# Shaping a helical minibinder for a DUF222 domain

A protein surface that mixes charged, polar and oily groups poses a chemical problem: a binder must displace water from it and offer each buried group a suitable partner in return. The surface here belongs to a DUF222 domain-containing protein from Thermomonosporaceae, and the binder is a 74-residue minibinder with two helices.

Target sequence, possibly one domain of the protein: MDVSDVAAELVRRRDLDQQARRNAAGGRWSEREREHTGQVDADNTRWLTGLVAEHGWPRADRVGAAAAHAAWLIAQHADAAPAQQRRFLTLMRQAAADGQARPADLAYLEDRCRRNSGRPQLYGTQLATTDDGDLVPAPLEEPERVDDRRAAVGLSPLADYLKAVREHNQ

Starting binder: GEPSPAARALRFYLELIVQNLIERIFDVLEEAAATESPERRRELEELSREVQEHFREILEVLEAVEAEAKREMQ

Co-folded model of the target and the binder:
Amino acid sequence: MDVSDVAAELVRRRDLDQQARRNAAGGRWSEREREHTGQVDADNTRWLTGLVAEHGWPRADRVGAAAAHAAWLIAQHADAAPAQQRRFLTLMRQAAADGQARPADLAYLEDRCRRNSGRPQLYGTQLATTDDGDLVPAPLEEPERVDDRRAAVGLSPLADYLKAVREHNQ
Amino acid sequence: GEPSPAARALRFYLELIVQNLIERIFDVLEEAAATESPERRRELEELSREVQEHFREILEVLEAVEAEAKREMQ
């Protein structure tokens, strides 16, 4: 598969992911909808696994920024395969070090892998709900230093992120 | 009592969907800020509003699931 075919396929699979998640919203939640979203995620995970085994992580200078971001989204949602998700993280880390993946996207994937392993997150990108339904950061490693870690990857202060989340919830 | 394993799994899954929608909203808004095409910006702003509506709908579902789980524990 050539580079333009890879880029188009990445975008196509991102769209399937987003469509499945939109279909689960709006009170149409069901076991069938949950199973469908899980099947989309699993198929995307298998496909990305094969892609990176053959071609390495999709680099922005090869597939374009939009397709590289789509690869991140597929990896971000590989929650049913945590070991493979961590392998994606390792590969993406190298691409980010080369300037070929966004440091902020890498930070999100790092936190997702930590959340799935029960470890405290580094950047506060992952949220949990309180018993009252409020959204708060999942547990953080060294929370007093979170804004230093966020700034290093180009993320705004955590308080600004949470404020924006609350504003969009309105 | 404690919520069932199934109820905890459902809550965890819904929280991941909420997280995905939050990430999507910010992705769309970032692209809208970066684009130079007024037509593309308008499309992205409309998409952002659509995703925000889905976000609010999922939060209502999550709230209802948590309320039901709380009643079952009583």
């Amino acid at each position: 598969m050539d580079v333009s075919d890879v880029a188009a396929e990445l975008v196509r699979r991102r769209d399937l992911d987003q469509q499945a998640r939109r279909n689960a919203a709006g009170g149409r939640w069901s076991e069938r909808e949950r199973e469908h979203t899980g099947q989309v995620d699993a198929d995307n995970t298998r496909w990305l696994t094969g892609l990176v085994a053959e071609h390495g992580w999709p680099r922005a200078d090869r597939v374009g920024a939009a397709a590289a971001h789509a690869a991140w989204l597929i990896a971000q949602h590989a929650d049913a395969a945590p070991a493979q998700q961590r392998r994606f993280l390792t590969l993406m880390r190298q691409a980010a070090a080369d300037g070929q993946a966004r440091p902020a996207d890498l930070a999100y994937l790092e936190d997702r892998c930590r959340r799935n392993s029960g470890r405290p997150q580094l950047y506060g990108t992952q949220l949990a709900t309180t018993d009252d339904g409020d959204l708060v950061p999942a547990p953080l490693e060294e929370p007093e230093r979170v804004d230093d870690r966020r700034a290093a990857v180009g993320l705004s202060p955590l308080a600004d992120y949470l404020k924006a989340v609350r504003e969009h919830n309105q | 009592g404690e919520p069932s394993p199934a109820a905890r799994a459902l809550r965890f899954y819904l929280e991941l969907i909420v997280q995905n929608l939050i990430e999507r909203i910010f992705d769309v808004l970032e692209e809208a800020a970066a684009t130079e095409s007024p037509e593309r910006r308008r499309e992205l702003e409309e998409l952002s509003r659509e995703v925000q509506e889905h976000f609010r709908e999922i939060l209502e579902v999550l709230e209802a699931v948590e309320a039901e789980a709380k009643r079952e524990m009583q």

Every structure and outcome below is computed, and no binding has been measured. Each mutant is built on the best design so far, initially the starting binder, and compared with it.

## Positions along both helices

The first mutant changes binder Arg11 to Ala and Ile22 to Trp, both in helix 1. The starting binder cannot be placed reliably on the target, so what its residues touch is unknown. Versus the start, this mutant is probably the weaker binder, as modelled. Its own placement is also uncertain, and neither substitution can be blamed separately. Both are dropped.

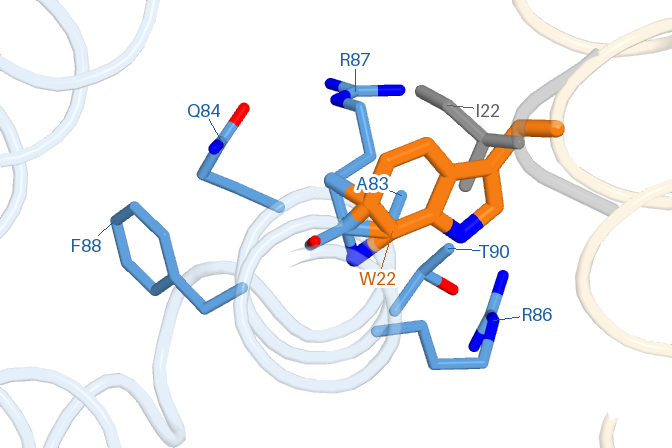
Ile22 to Trp, with the old binder overlaid on the new pose, the old side chain in gray, the new one in orange and target residues including Arg86, Arg87 and Phe88 in blue. Only one of the repeated predictions is pictured each time, with dashes for its possible hydrogen bonds; the discussion ignores those that don't recur across predictions.

Next, binder Glu66 to Tyr exchanges an acid in helix 2 for an aromatic ring. The bottom line is that predicted binding is essentially unaffected. There is still no dependable pose to interpret, and Glu66 stays.

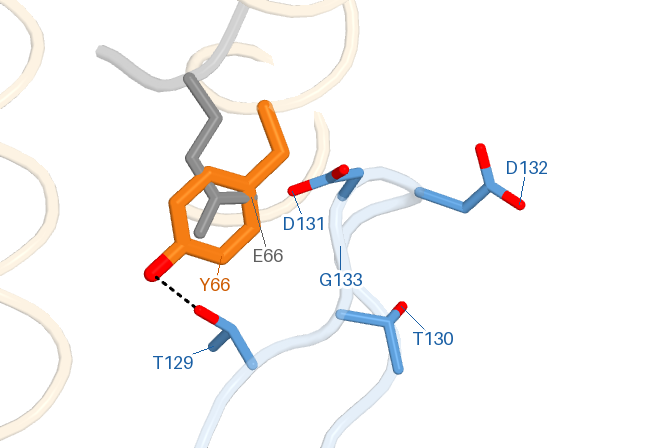
Glu66 to Tyr, with target residues Thr129 through Gly133.

Glu23 to Gln and Ile25 to Val together remove a charge and shorten a hydrophobic side chain in binder helix 1. Predicted binding by this mutant trails that of the start. No trustworthy contacts explain the loss, and the pair is set aside.

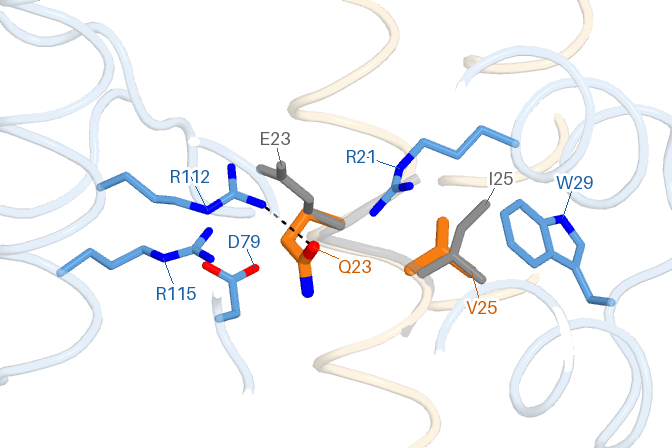
Glu23 to Gln and Ile25 to Val, with the old binder overlaid on the new pose and target Arg21, Trp29, Asp79, Arg112 and Arg115 shown.

Binder Gln19 to Ala cuts an amide side chain in helix 1 back to a methyl group. Compared with the start, the mutant is expected to be the weaker binder. Losing the amide's ability to form hydrogen bonds may matter, though the pose is too uncertain to show it. Gln19 stays.

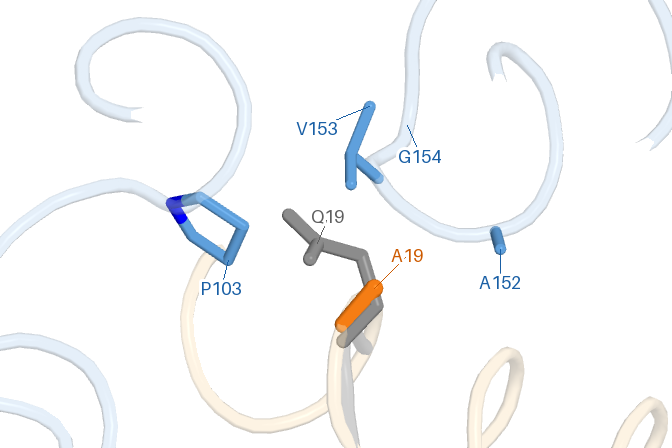
Gln19 to Ala, with the old binder overlaid on the new pose and target Pro103, Ala152, Val153 and Gly154 shown.

Binder Glu23 to Phe replaces a helix 1 carboxylate with a nonpolar ring. The verdict is poorer predicted binding, so Glu23 remains. Both mutants that remove this acid fare worse, which hints that it is useful, but neither has a reliable pose and the earlier one also changes Ile25.

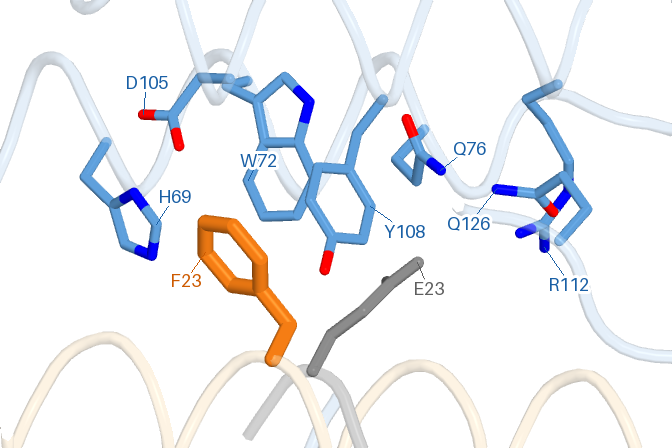
Glu23 to Phe, with target residues including Trp72, Gln76, Tyr108 and Arg112.

Ile25 to Tyr puts a larger, aromatic side chain on binder helix 1. Modelled binding resembles that of the start. The placement remains unresolved, so this suggests only that the position tolerates extra bulk. Ile25 is retained.

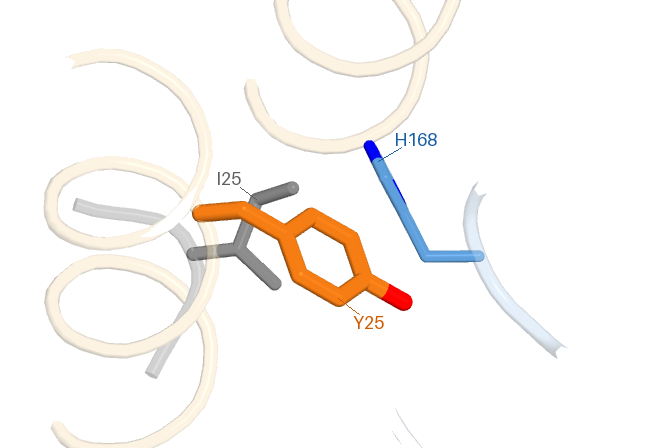
Ile25 to Tyr, with target His168.

## Around the first half of helix 1

Binder Arg11 to Leu trades a long, positively charged side chain for a hydrophobic one. Against the start, this mutant is predicted to be the weaker binder, and it is dropped. The arginine's charge or hydrogen bonding may contribute, although no firm pose identifies a partner.

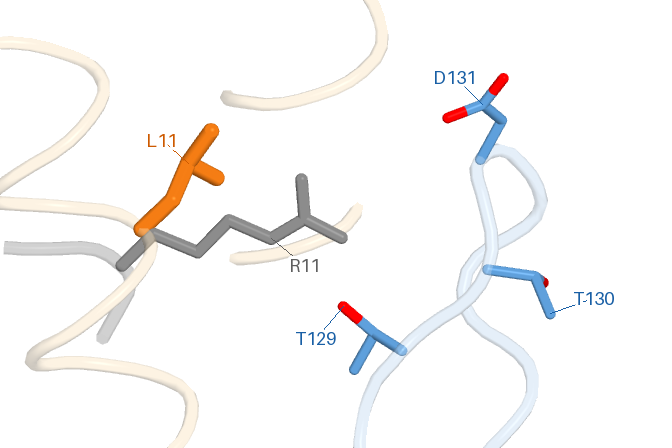
Arg11 to Leu, with target Thr129, Thr130 and Asp131.

Binder Tyr13 to Glu replaces a helix 1 ring, whose contacts are unknown, with an acid. The result is greatly improved predicted binding. The binder now takes a well-defined position, in which Glu13 forms a salt bridge with target Arg34. Tyrosine cannot offer that pairing of opposite charges, which plausibly helps settle the helix in place. This mutant becomes the best design so far.

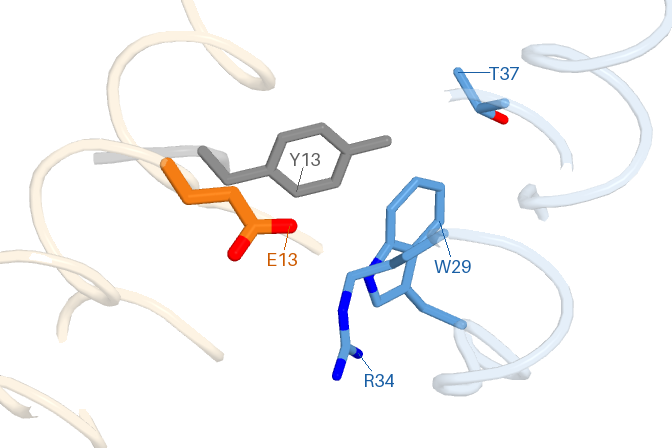
Tyr13 to Glu, with target Trp29, Arg34 and Thr37.

The next mutant combines binder Arg11 to Ala with Gln52 to His in helix 2. In the Glu13 design, Arg11 hydrogen-bonds to the backbone of target Thr129 and forms a salt bridge with target Asp131, while Gln52 rests against target His168. Predicted binding falls far behind that of the best design so far, and the pose becomes uncertain again. Losing the arginine's contacts is a reasonable explanation, since Arg11 to Leu is unfavorable by itself, but His52 may share the blame. Neither substitution is kept.

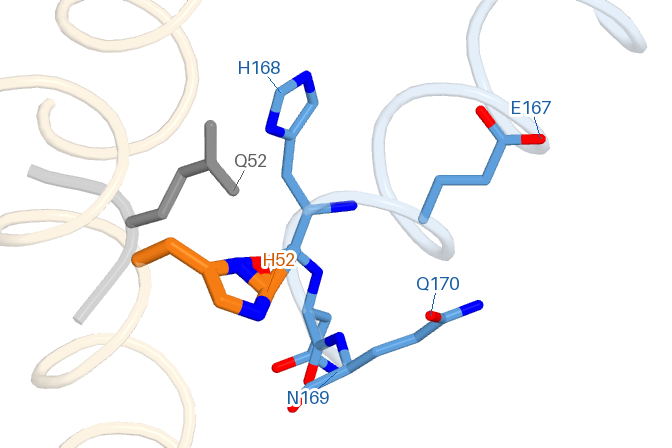
Gln52 to His, with target Glu167, His168, Asn169 and Gln170.

## The middle of helix 1

Binder Ile17 to Glu puts an acid in place of a hydrophobic residue that lies against target Trp29. Versus the best design so far, this mutant is probably the stronger binder, according to the prediction. Glu17 still touches Trp29, and it also lies along target Arg21 and forms a salt bridge with it. Glutamate may suit this spot because its methylene groups can meet the ring while its tip pairs with a positive charge.

Contacts elsewhere change too. Binder Gln19 gains a hydrogen bond to target Tyr161, binder Phe12 replaces Leu16 against target Arg115, and binder Glu23 loses its salt bridge with target Arg112. The benefit therefore need not be entirely local. Glu17 is carried forward with Glu13.

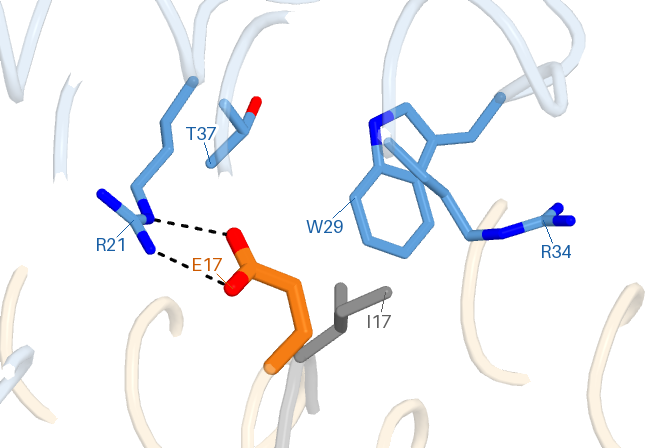
Ile17 to Glu, with target Arg21, Trp29, Arg34 and Thr37.

Binder Gln19 to Met and Phe26 to Pro come together. Gln19 hydrogen-bonds to target Tyr161 and the backbone of target Thr125 and Leu127, and it touches the intervening Gln126. Phe26 sits against target Tyr161, Ala164, Val165 and His168. The bottom line on this pair is much poorer predicted binding, with no reliable placement. Methionine cannot reproduce the amide's hydrogen bonds, while proline removes the aromatic ring and tends to disrupt a helix. Either could be responsible, and both are discarded.

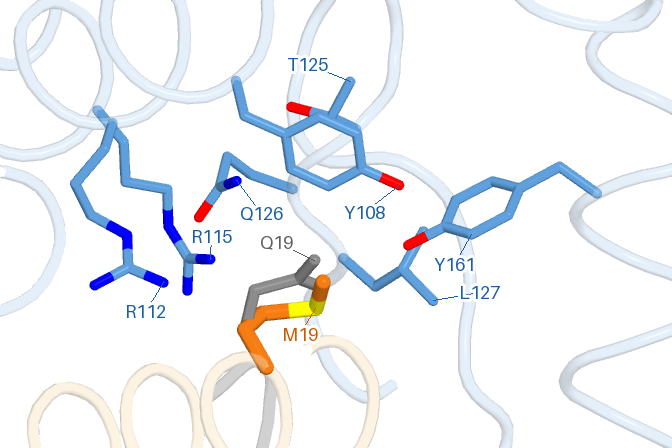
Gln19 to Met, with target residues including Thr125, Gln126, Leu127 and Tyr161.

Binder Gln19 to Met is then made alone, replacing the same hydrogen-bonding amide with Phe26 left intact. Computed binding lags far behind that of the best design so far. The binder shifts, Met19 meets target Leu73, and binder Arg56 loses its hydrogen bond to the backbone of target His168. This substitution is thus enough for a large loss without the proline. Because small Ala and similarly sized Met are both unfavorable, the position probably needs the amide's polar chemistry. Gln19 stays.

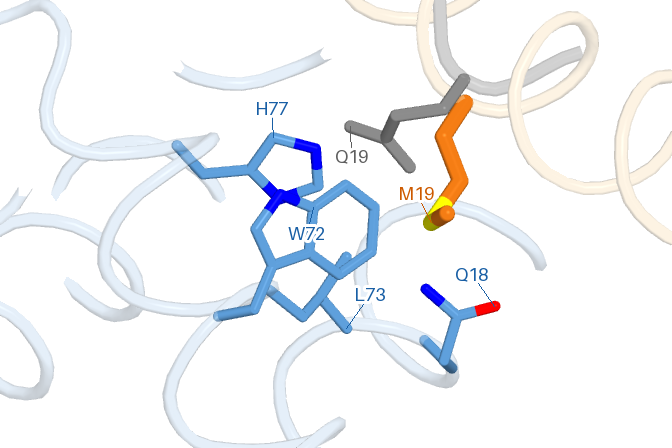
Gln19 to Met, with the old binder overlaid on the new pose and target Gln18, Trp72, Leu73 and His77 shown.

## Helix 2 and the target's loops

Binder Glu57 to Ile alters a residue that contacts target Gly27 and Trp29 and hydrogen-bonds to the backbone of target Arg28 and Trp29. Relative to the best design so far, the mutant is predicted to be about as good a binder. Ile57 leans on target Gly27 and Arg28 without those hydrogen bonds. Perhaps they bring little net benefit because water can satisfy the same groups. Glu57 is retained.

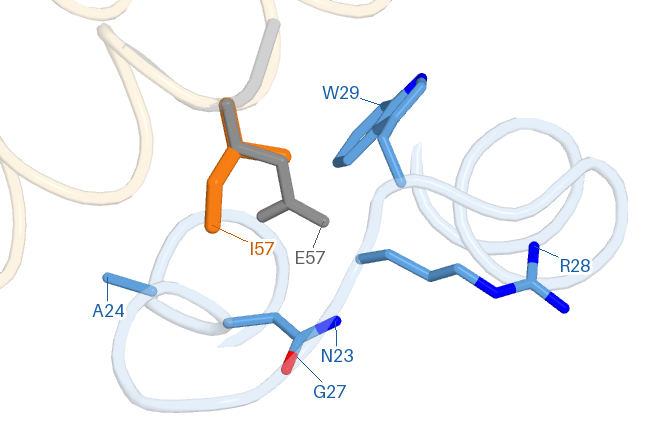
Glu57 to Ile, with target residues including Gly27, Arg28 and Trp29.

Binder Val61 to Glu places an acid where valine only grazes target Trp29. On balance, predicted binding is about unchanged. Glu61 forms a salt bridge with target Arg28, and binder Leu10 and Leu16 gain contacts with target Arg34 and Arg115, respectively. The added contacts bring no clear advantage, possibly because the new charge pair only repays the cost of shedding water and ordering flexible side chains. Val61 stays.

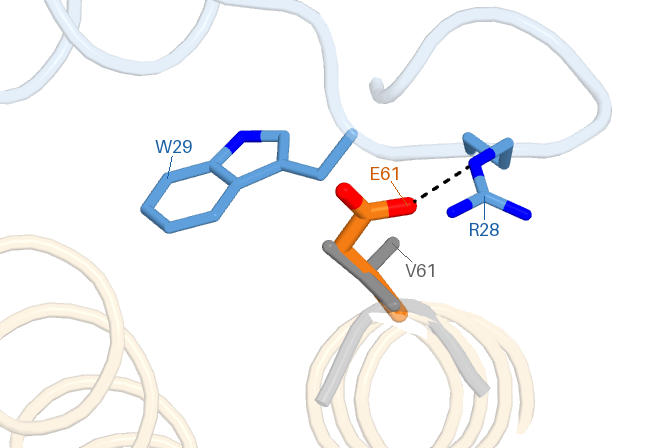
Val61 to Glu, with target Arg28 and Trp29.

Another mutant pairs binder Ile58 to Met with Glu66 to Ile. Ile58 rests on target Trp29, while Glu66 only skims target Thr129, Thr130 and Asp131. Predicted binding surpasses that of the best design so far. Met58 keeps the Trp29 contact, and Ile66 settles against Thr129 and Asp131. Binder Arg11 gains a hydrogen bond to the backbone of target Thr130, although binder Glu17 now lies near the like charge of target Asp41.

Flexible methionine may fit the ring better, or isoleucine may help by adding contact and removing an acid near Asp131. Neither substitution is tested alone, and removing that acid with Tyr makes little difference in the starting binder. The credit belongs to the pair, and both are carried forward.

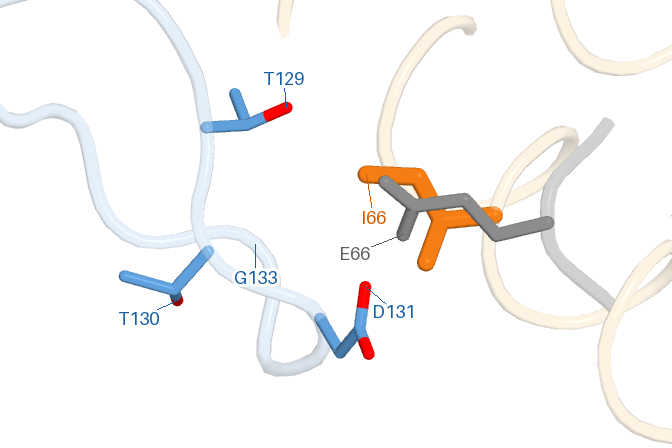
Glu66 to Ile, with target Thr129, Thr130, Asp131 and Gly133.

Binder Met58 to Trp enlarges a side chain that lies against target Trp29. Modelled binding is similar to that of the best design so far. Trp58 touches target Ala24 as well as Trp29, but binder Glu57 loses its contact and backbone hydrogen bond with target Gly27. The gain and loss may cancel, and Met58 stays.

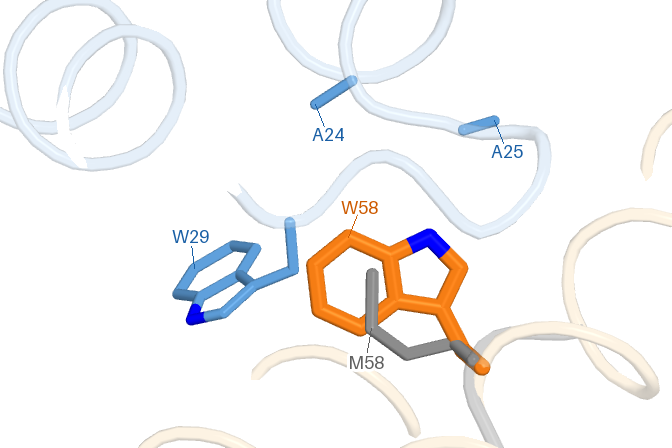
Met58 to Trp, with target Ala24, Ala25 and Trp29.

## The whole interface

The best design overall carries Tyr13 to Glu, Ile17 to Glu, Ile58 to Met and Glu66 to Ile. It is predicted to bind far better than the start, with a confidently modelled interface.

Final binder: GEPSPAARALRFELELEVQNLIERIFDVLEEAAATESPERRRELEELSREVQEHFREMLEVLEAVIAEAKREMQ

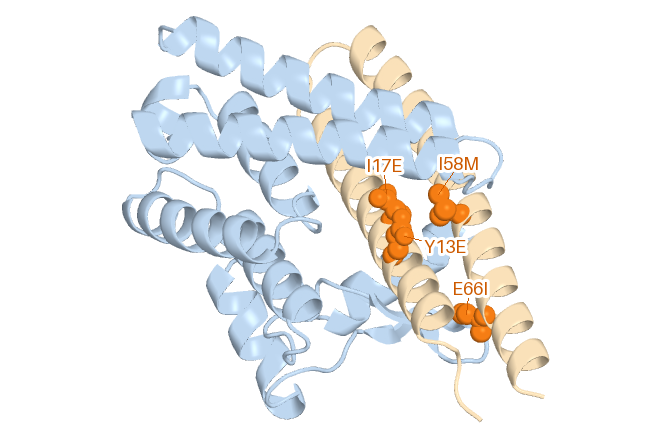
The final complex, with the target in pale blue, the binder in pale orange and the side chains that differ from the start as orange spheres.

The predictions favor acids at binder positions 13 and 17, facing target Arg34 and Arg21, with Glu13 giving the largest gain. They also favor Arg at position 11, pairing with target Asp131 and the adjacent backbone, and Gln at position 19, hydrogen-bonding to target Tyr161 and the backbone around target Gln126. Binder Glu23, which hydrogen-bonds to target Gln76 and Gln126 in the final model, seems worth keeping too.

Hydrophobic side chains complete the modelled interface. Binder Met58 on target Trp29 and binder Ile66 by target Thr129 are favored as a pair, while binder Ile22 and Phe26 cover target Tyr161 and Val165, though neither is varied alone.

The predictions argue against nonpolar replacements at binder positions 11, 19 and 23, and general chemistry cautions against proline within helix 1. They show no clear reward for Ile at position 57, a larger ring at 58 or an extra salt bridge from 61.